# Tuning a minibinder against an antibiotic biosynthesis monooxygenase

The target was an antibiotic biosynthesis monooxygenase from Sphingomonadales, possibly a single domain of the full protein. Its binding site combined helices, a short loop and neighbouring strands, and presented aromatic and aliphatic side chains alongside charges of both signs.

Target sequence: MLATFFEWRIRPGRETQFREGWDAMTRLLLKENSHGSALFTNEAGHFCAFARWPDRAARDAAFAALAGTEIAAGPYDAMRDAMEREVQRMDLDLVSDLWCPPAPDPVNGRTP

Starting sequence of the 94-residue helical minibinder: SFYERIASQIESGEDRRHVRQFARDFLAAALAFQRSPPEGRRIVAEIKRAALASGNERYIEFMRIFFALFLQYMLSPDGLERFIRSLERILREI

This is the structural model for those sequences.
Amino acid sequence: MLATFFEWRIRPGRETQFREGWDAMTRLLLKENSHGSALFTNEAGHFCAFARWPDRAARDAAFAALAGTEIAAGPYDAMRDAMEREVQRMDLDLVSDLWCPPAPDPVNGRTP
Amino acid sequence: SFYERIASQIESGEDRRHVRQFARDFLAAALAFQRSPPEGRRIVAEIKRAALASGNERYIEFMRIFFALFLQYMLSPDGLERFIRSLERILREI
Repeated sequence: MLATFFEWRIRPGRETQFREGWDAMTRLLLKENSHGSALFTNEAGHFCAFARWPDRAARDAAFAALAGTEIAAGPYDAMRDAMEREVQRMDLDLVSDLWCPPAPDPVNGRTP
Repeated sequence: SFYERIASQIESGEDRRHVRQFARDFLAAALAFQRSPPEGRRIVAEIKRAALASGNERYIEFMRIFFALFLQYMLSPDGLERFIRSLERILREI
């Protein structure tokens, strides 16, 4: 399993734009065999994400499928326009997986 | 790296010709994208359509590698400029 860690500094006032673009892009990638991602902030106020994939070939295929499509263009533009700079990026190979997802919403057990 | 990822995939003169063709095509697309994202997207879509229409499996395999690298670079504000420099290196050295 491959994970990619991202850290971005977001232009002041563009945080919602970035988050909405990131959400939309992540949902598209889930349809293209992603193992999902999560978005966080750190103490410096930067956005951080972990994107998970079966392997590098699966990640390559997912991005190639979305390339040049209209459905992906908006999310990409929103994220790029909101970025001030990339602080870091690294690929990570899974060594141990004890990640426990949060419990579903207690009302009817549905995830929102 | 981009260069090393691409160079490691070349096993023949035909592969080298595919790589050089995509490096030219993506350089044109990246330069267009700098001026006008809609124009850049149109060129990128045409590269994909033409490669898929070729029916050449090896060419399509290189297409997928180039698209993945392009989009991953685009997740950074300076990624397009870095991508251009990598394509220029490919054209000089491969």

All structures and outcomes described here were computed, and none was tested by experiment. Each mutant was made from, and compared with, the baseline, meaning the best design up to that point.

In the starting model, binder helix 4 supplied much of the interface, lying against target D60, F63, A64, A67 and Y76. From binder helix 3, K48 hydrogen-bonded to the target backbone, and R41 formed a salt bridge with target D77.

## Mutant 1: A68S/M74A

Predicted affinity after A68S/M74A stood far above that of the starting design. In binder helix 4, A68 had simply rested against target D60. Serine added a hydroxyl that hydrogen-bonded to this aspartate, and it also touched target F63. Binder M74 had lain against target R80 and made a backbone hydrogen bond to it, whereas alanine only grazed the surface, and binder F33 now met that arginine.

A small donor beside a carboxylate plausibly helped, as may the removal of a bulky methionine, but their contributions could not be separated. This mutant became the baseline.

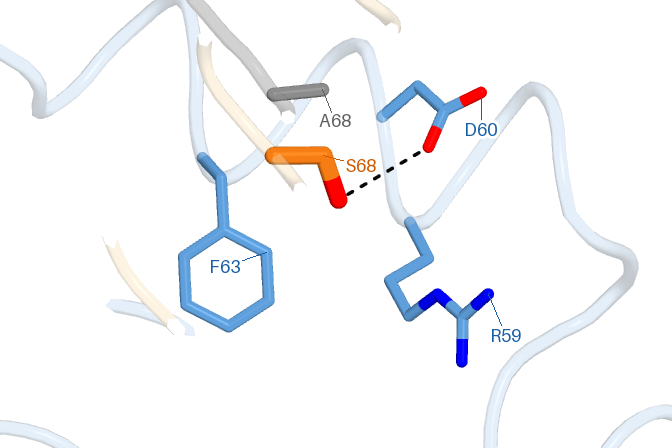
Binder swap A68S, with the old side chain in gray, the new one in orange, and target R59, D60 and F63 in blue. These views use one predicted model apiece and draw its polar contacts as dashes; the description keeps to bonds found in a majority of the models.

## Mutant 2: K48W/Y73D

The computed outcome of K48W/Y73D for engagement of the target was a large loss. Binder K48 had hydrogen-bonded to the backbone of target A64, A65 and A67, where a helix runs into a loop. Tryptophan kept only the bond to target A64. A lysine ammonium group suits the exposed carbonyls at a helix end, and losing that fit probably outweighed the new salt bridge from binder D73 to target R89. Neither swap was kept.

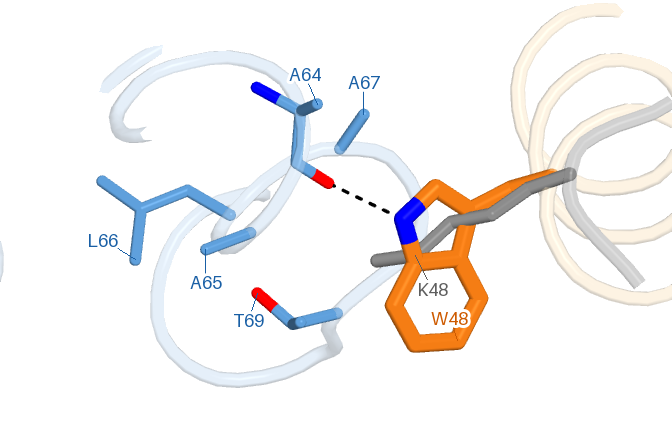
Binder swap K48W beside target A64, A65, L66, A67 and T69.

## Mutant 3: P37S/L75V

Were P37S/L75V adopted, the target was expected to be held more weakly. Binder L75, at the end of helix 4, had nestled among target W8, Y76, M79, R80 and M83. The shorter valine no longer reached target W8 or M79, and the backbone hydrogen bond to target Y76 disappeared. In helix 3, binder S37 gained a hydrogen bond to target D81, but binder K48 lost part of its hold on the backbone. Poorer filling of the hydrophobic pocket was one likely cause, and the baseline stood.

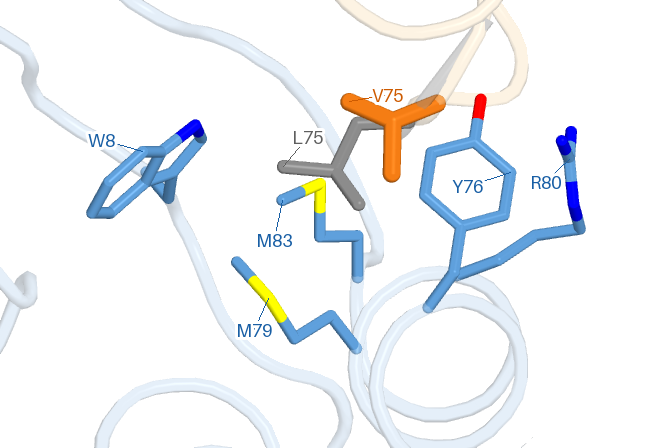
Binder swap L75V among target W8, Y76, M79, R80 and M83.

## Mutant 4: F67D/D78H

Following F67D/D78H, the modelled complex was far less stable. Binder F67 in helix 4 had covered target A64 and A67, while binder D78 in helix 5 had touched target R85 and hydrogen-bonded to the backbone of target E86. The mutant could not be placed reliably on the target, so its contacts were unknown. Burying a carboxylate against alanines would be costly, which made F67D a reasonable suspect. Both swaps were discarded.

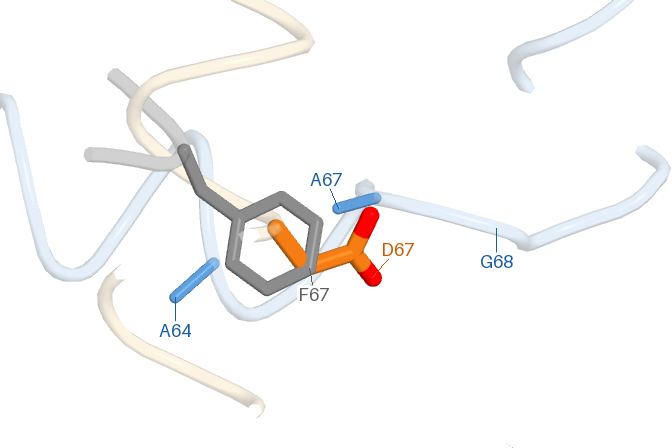
Binder swap F67D with target A64, A67 and G68.

## Mutant 5: F33Q/S76H

Given F33Q/S76H, predicted binding dropped sharply. Binder F33 in helix 2 had leaned on target R80, which glutamine scarcely reached. In the loop after helix 4, binder S76 had touched target M83 and R85, and histidine retained only the methionine contact. Binder L75 also drew away from target W8. Either the missing aromatic ring or the bulkier loop residue could have loosened this region. The baseline was unchanged.

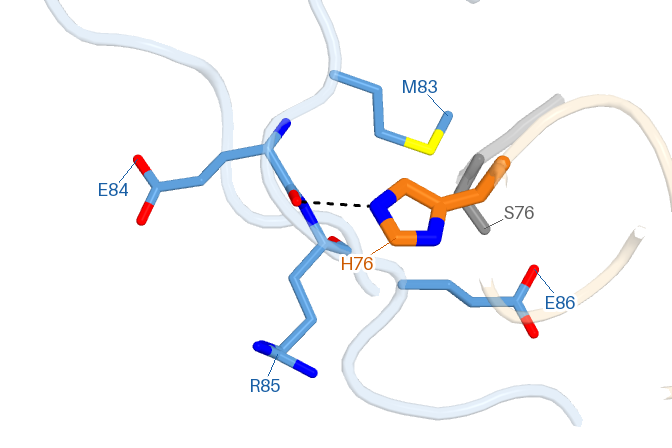
Binder swap S76H near target M83, E84, R85 and E86.

## Mutant 6: R64I/L75I

Computed affinity after R64I/L75I stood about level with that of the baseline. At binder position 64 in helix 4, isoleucine preserved the arginine's packing against target D60 and A64, though not A61, suggesting that the charge mattered little. Binder I75 lost target W8 but, unlike valine, kept both the contact with target M79 and the backbone hydrogen bond to target Y76. That may explain why it was tolerated. The swaps were not carried forward.

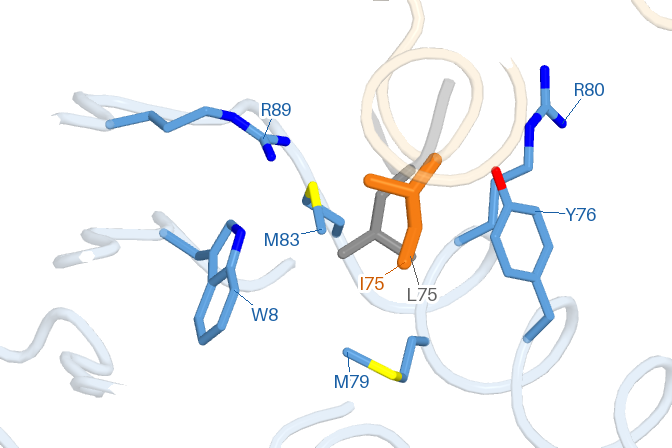
Binder swap L75I among target W8, Y76, M79, R80 and M83.

## Mutant 7: S68R/D78I

For engagement of the target, the predicted outcome of S68R/D78I was a heavy loss. Binder S68 had fitted against target D60 and F63, and binder D78 against target R85 and E86. No trustworthy arrangement emerged for the mutant complex. Although arginine can pair with aspartate, it may have been too large for a space that accepted alanine and serine, while isoleucine had no side-chain group for hydrogen bonding. Neither swap was retained.

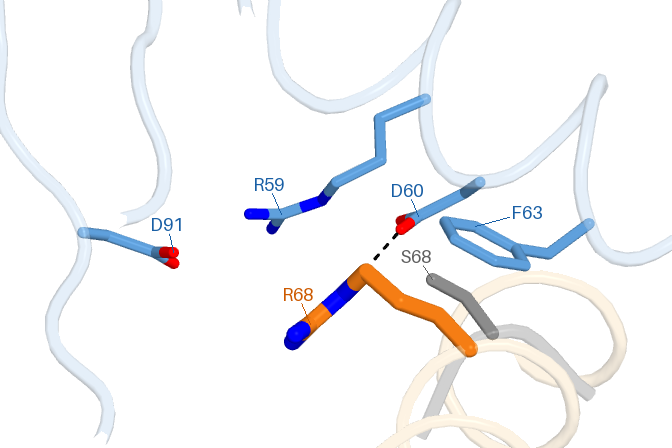
Binder swap S68R with target R59, D60, F63 and D91.

## Mutant 8: K48R/R82Y

With K48R/R82Y adopted, the target was predicted to be held much more weakly. Arginine conserved the charge at binder position 48 yet, like tryptophan, bonded only to the backbone of target A64. In helix 5, binder R82 had formed a salt bridge with target E86, and tyrosine found no lasting partner. The shape of the lysine tip thus appeared to matter beyond its charge, although the broken salt bridge could also have contributed. The baseline remained in place.

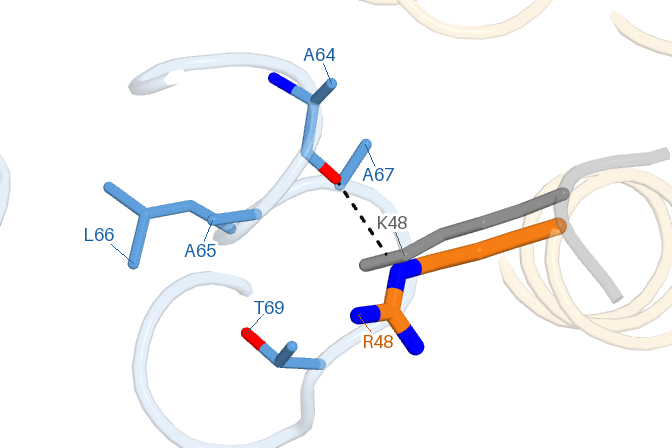
Binder swap K48R beside target A64, A65, L66, A67 and T69.

## Mutant 9: F33W/L75I

Following F33W/L75I, the complex was computed to be less stable. Tryptophan at binder position 33 lay against target Y76, whereas phenylalanine had lain against target R80. Binder I75 again kept the leucine's contacts except target W8, and binder S76 lost touch with target R85. Because L75I had been tolerated in mutant 6, the larger ring was the likelier cause, though it was not tested alone. The pair was set aside.

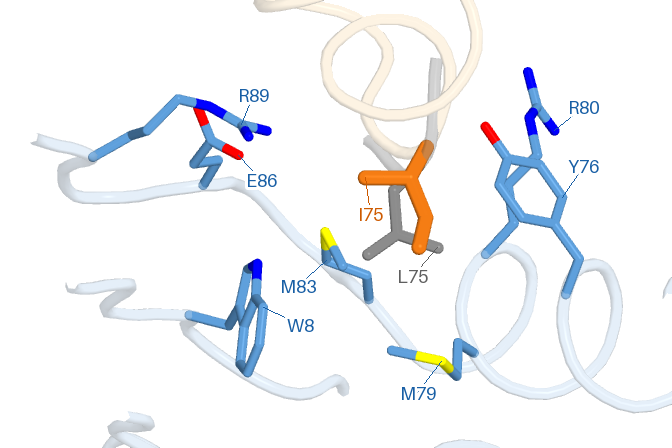
Binder swap L75I with target W8, Y76, M79, R80, M83 and E86.

## Mutant 10: P37R/Y73S

Given P37R/Y73S, modelled binding rose. Binder P37 in helix 3 had only brushed target R80. Arginine reached target D77 and D81 and formed salt bridges with them, which may have offset its closeness to the positive target R80. In helix 4, binder Y73 had hardly met target R89, whereas serine hydrogen-bonded to it, taking over from binder Q72. Either swap could have supplied the gain, and both entered the baseline.

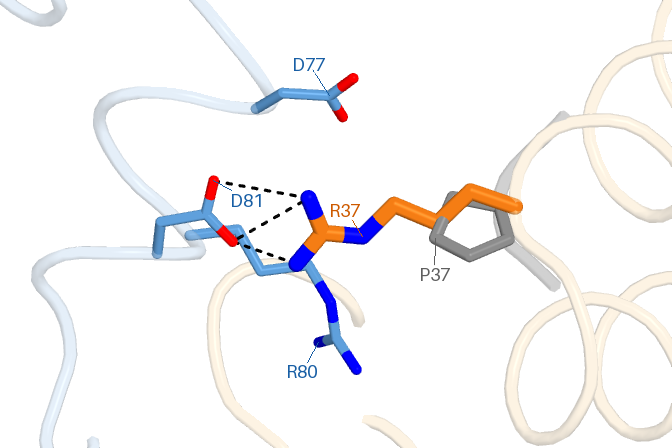
Binder swap P37R facing target D77, R80 and D81.

## Mutant 11: S73A/D78G

Predicted affinity after S73A/D78G stood roughly level with the baseline's. Alanine removed the hydrogen bond from binder S73 to target R89, but binder Q72 resumed that role. Binder D78 had only skimmed target R85 and E86 in this baseline, and glycine made no persistent contact, while binder P77 settled against target M83 and E84. Neighbouring residues seemed able to compensate at both positions. The baseline kept S73 and D78.

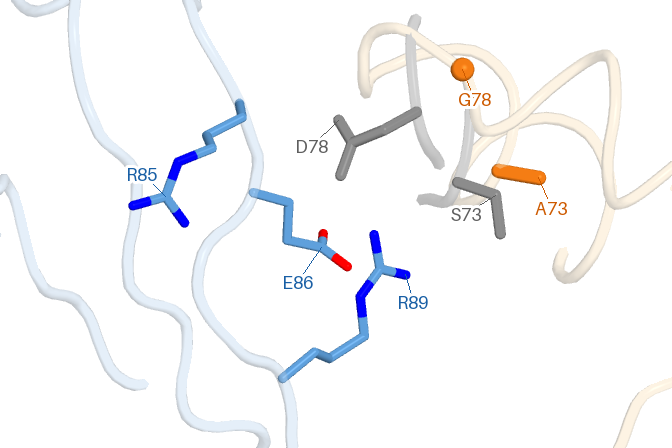
Binder swaps D78G and S73A near target R85, E86 and R89.

## Mutant 12: L69E/L71F

The modelled outcome of L69E/L71F for engagement of the target was an improvement. Both positions lay in binder helix 4. L69 had made no regular contact, whereas glutamate formed a salt bridge with target R89. Binder L71 had packed against target F63, A67 and Y76, and phenylalanine kept these partners while extending to target M25 and L66.

Fuller occupation of a hydrophobic pocket and a complementary charge were both plausible benefits, though neither was isolated. This mutant became the baseline.

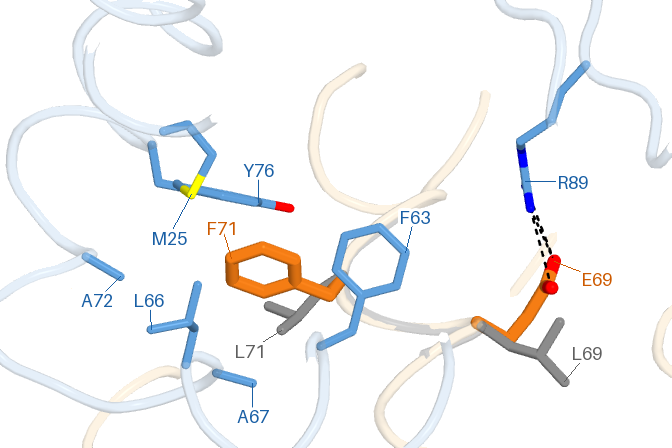
Binder swaps L71F and L69E with target M25, F63, L66, A67, Y76 and R89.

## Mutant 13: S76D/D78E

Were S76D/D78E adopted, the target was expected to be held about equally tightly. Aspartate at binder loop position 76 kept the serine's contacts with target M83 and R85 and added a hydrogen bond to the backbone of target E86. Binder D78 had previously made such a bond, and the longer glutamate disengaged. The interaction had apparently just moved between binder residues, and the swaps were not kept.

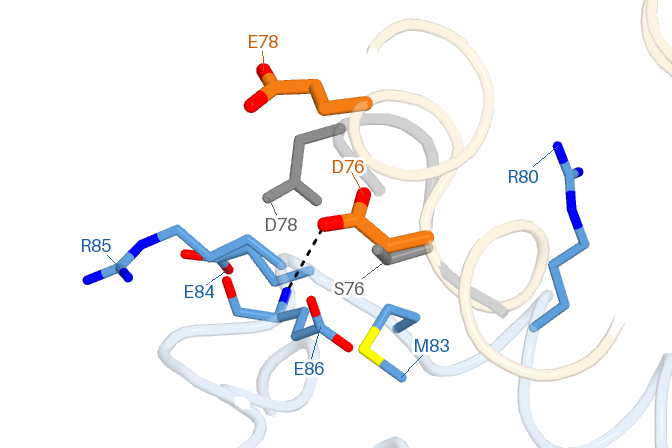
Binder swaps S76D and D78E alongside target R80, M83, E84, R85 and E86.

## Mutant 14: K48W/Q72V

Following K48W/Q72V, the predicted complex was much less stable. Binder W48 merely rested on target A64, with none of the lysine's hydrogen bonds. Valine at binder position 72 preserved the glutamine's packing against target F63 and R89 and added target F6, while binder L75 lost target W8. Every mutant lacking K48 had fared badly, each with a different accompanying swap, which pointed to the lysine as an anchor. The baseline stood.

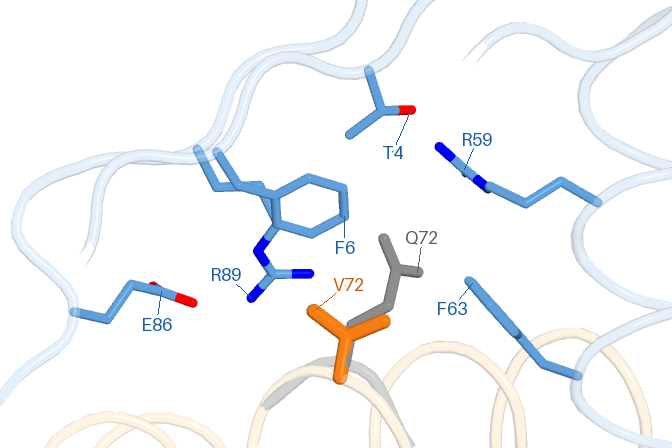
Binder swap Q72V near target T4, F6, R59, F63 and R89.

## Mutant 15: R64I/L75I

Given R64I/L75I, now on the updated baseline, computed binding stayed about level. As before, binder I64 gave up target A61 while keeping D60 and A64, and binder I75 gave up target W8 while keeping Y76, M79 and M83. The repetition supported the inference that contact with target W8 was dispensable if the rest of that pocket was filled. Neither swap was taken forward.

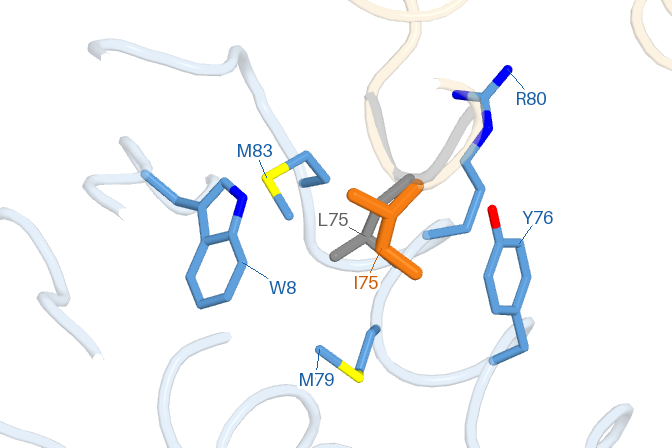
Binder swap L75I surrounded by target W8, Y76, M79, R80 and M83.

## Mutant 16: R5Q/R37N

Modelled affinity after R5Q/R37N stood close to that of the baseline. In helix 1, binder R5 had paired with target D60 but also sat near the like-charged target R59. Glutamine shed both attraction and repulsion and only grazed target R56. Asparagine at binder position 37 replaced the arginine's salt bridges with hydrogen bonds to target D77, R80 and D81. A neutral amide can partner either charge, which may have suited this mixed patch equally well. The baseline retained both arginines.

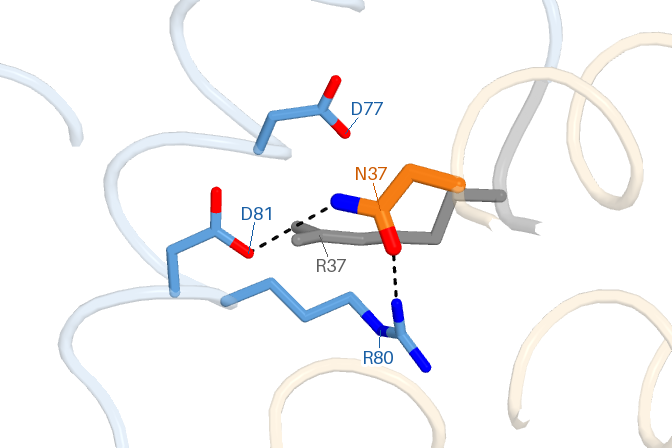
Binder swap R37N facing target D77, R80 and D81.

## Mutant 17: R41Y/Q72E

The predicted outcome of R41Y/Q72E for engagement of the target was a loss. Tyrosine at binder position 41 in helix 3 still lay against target G68 and A73, but offered target D77 a hydrogen bond in place of a salt bridge. Binder E72 gained a salt bridge to target R89 and contact with target F6, while binder R37 and P77 both lost their packing against target R80. With gains and losses so mixed, the contacts did not clearly explain the result. Both swaps were dropped.

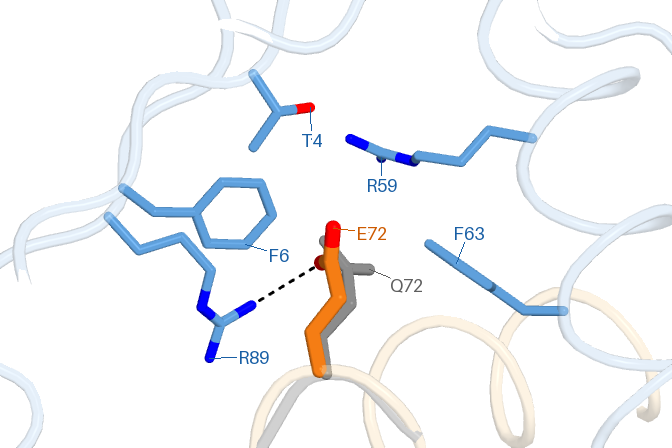
Binder swap Q72E near target T4, F6, R59, F63 and R89.

## The best design and what the target wants

The best design was mutant 12, which carried A68S/M74A, P37R/Y73S and L69E/L71F. It was predicted to bind far better than the starting design, and its interface was modelled with confidence.

Final sequence: SFYERIASQIESGEDRRHVRQFARDFLAAALAFQRSRPEGRRIVAEIKRAALASGNERYIEFMRIFFSEFFQSALSPDGLERFIRSLERILREI

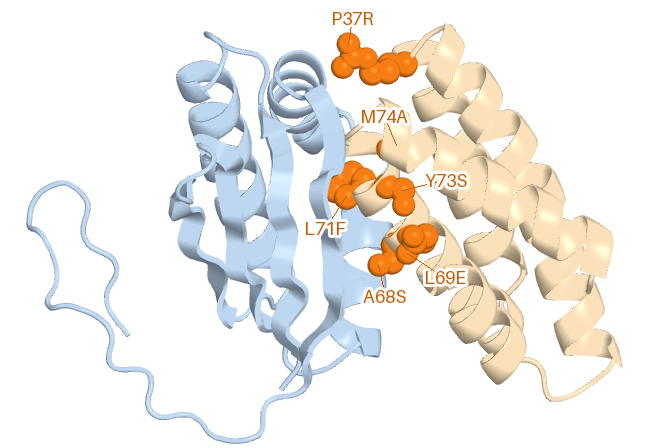
The whole final complex, with the target in pale blue, the binder in pale orange, and side chains that differ from the start as orange spheres.

The predictions favored a hydrophobic face on binder helix 4: F67 over target A64 and A67, F71 in the pocket of target M25, F63, L66 and Y76, and leucine or isoleucine at position 75 against target M79 and M83. Beside this face they favored small residues, with binder S68 bonding to target D60 and alanine at binder position 74.

Among polar contacts, they most consistently favored binder K48 against the backbone of target A64, A65 and A67. The preferred design also matched the surrounding charges, pairing binder R41 with target D77, binder E69 with target R89, and binder R82 with target E86. Arginine or asparagine served at binder position 37, and binder positions 5, 64, 73 and 78 showed some latitude.

Because the swaps came in pairs, the features to avoid remained inferences. On the binder, the predictions disfavored replacing K48, even with arginine, placing a charge at 67, crowding 68 or 76, shortening 75 to valine, and exchanging F33 for glutamine or tryptophan.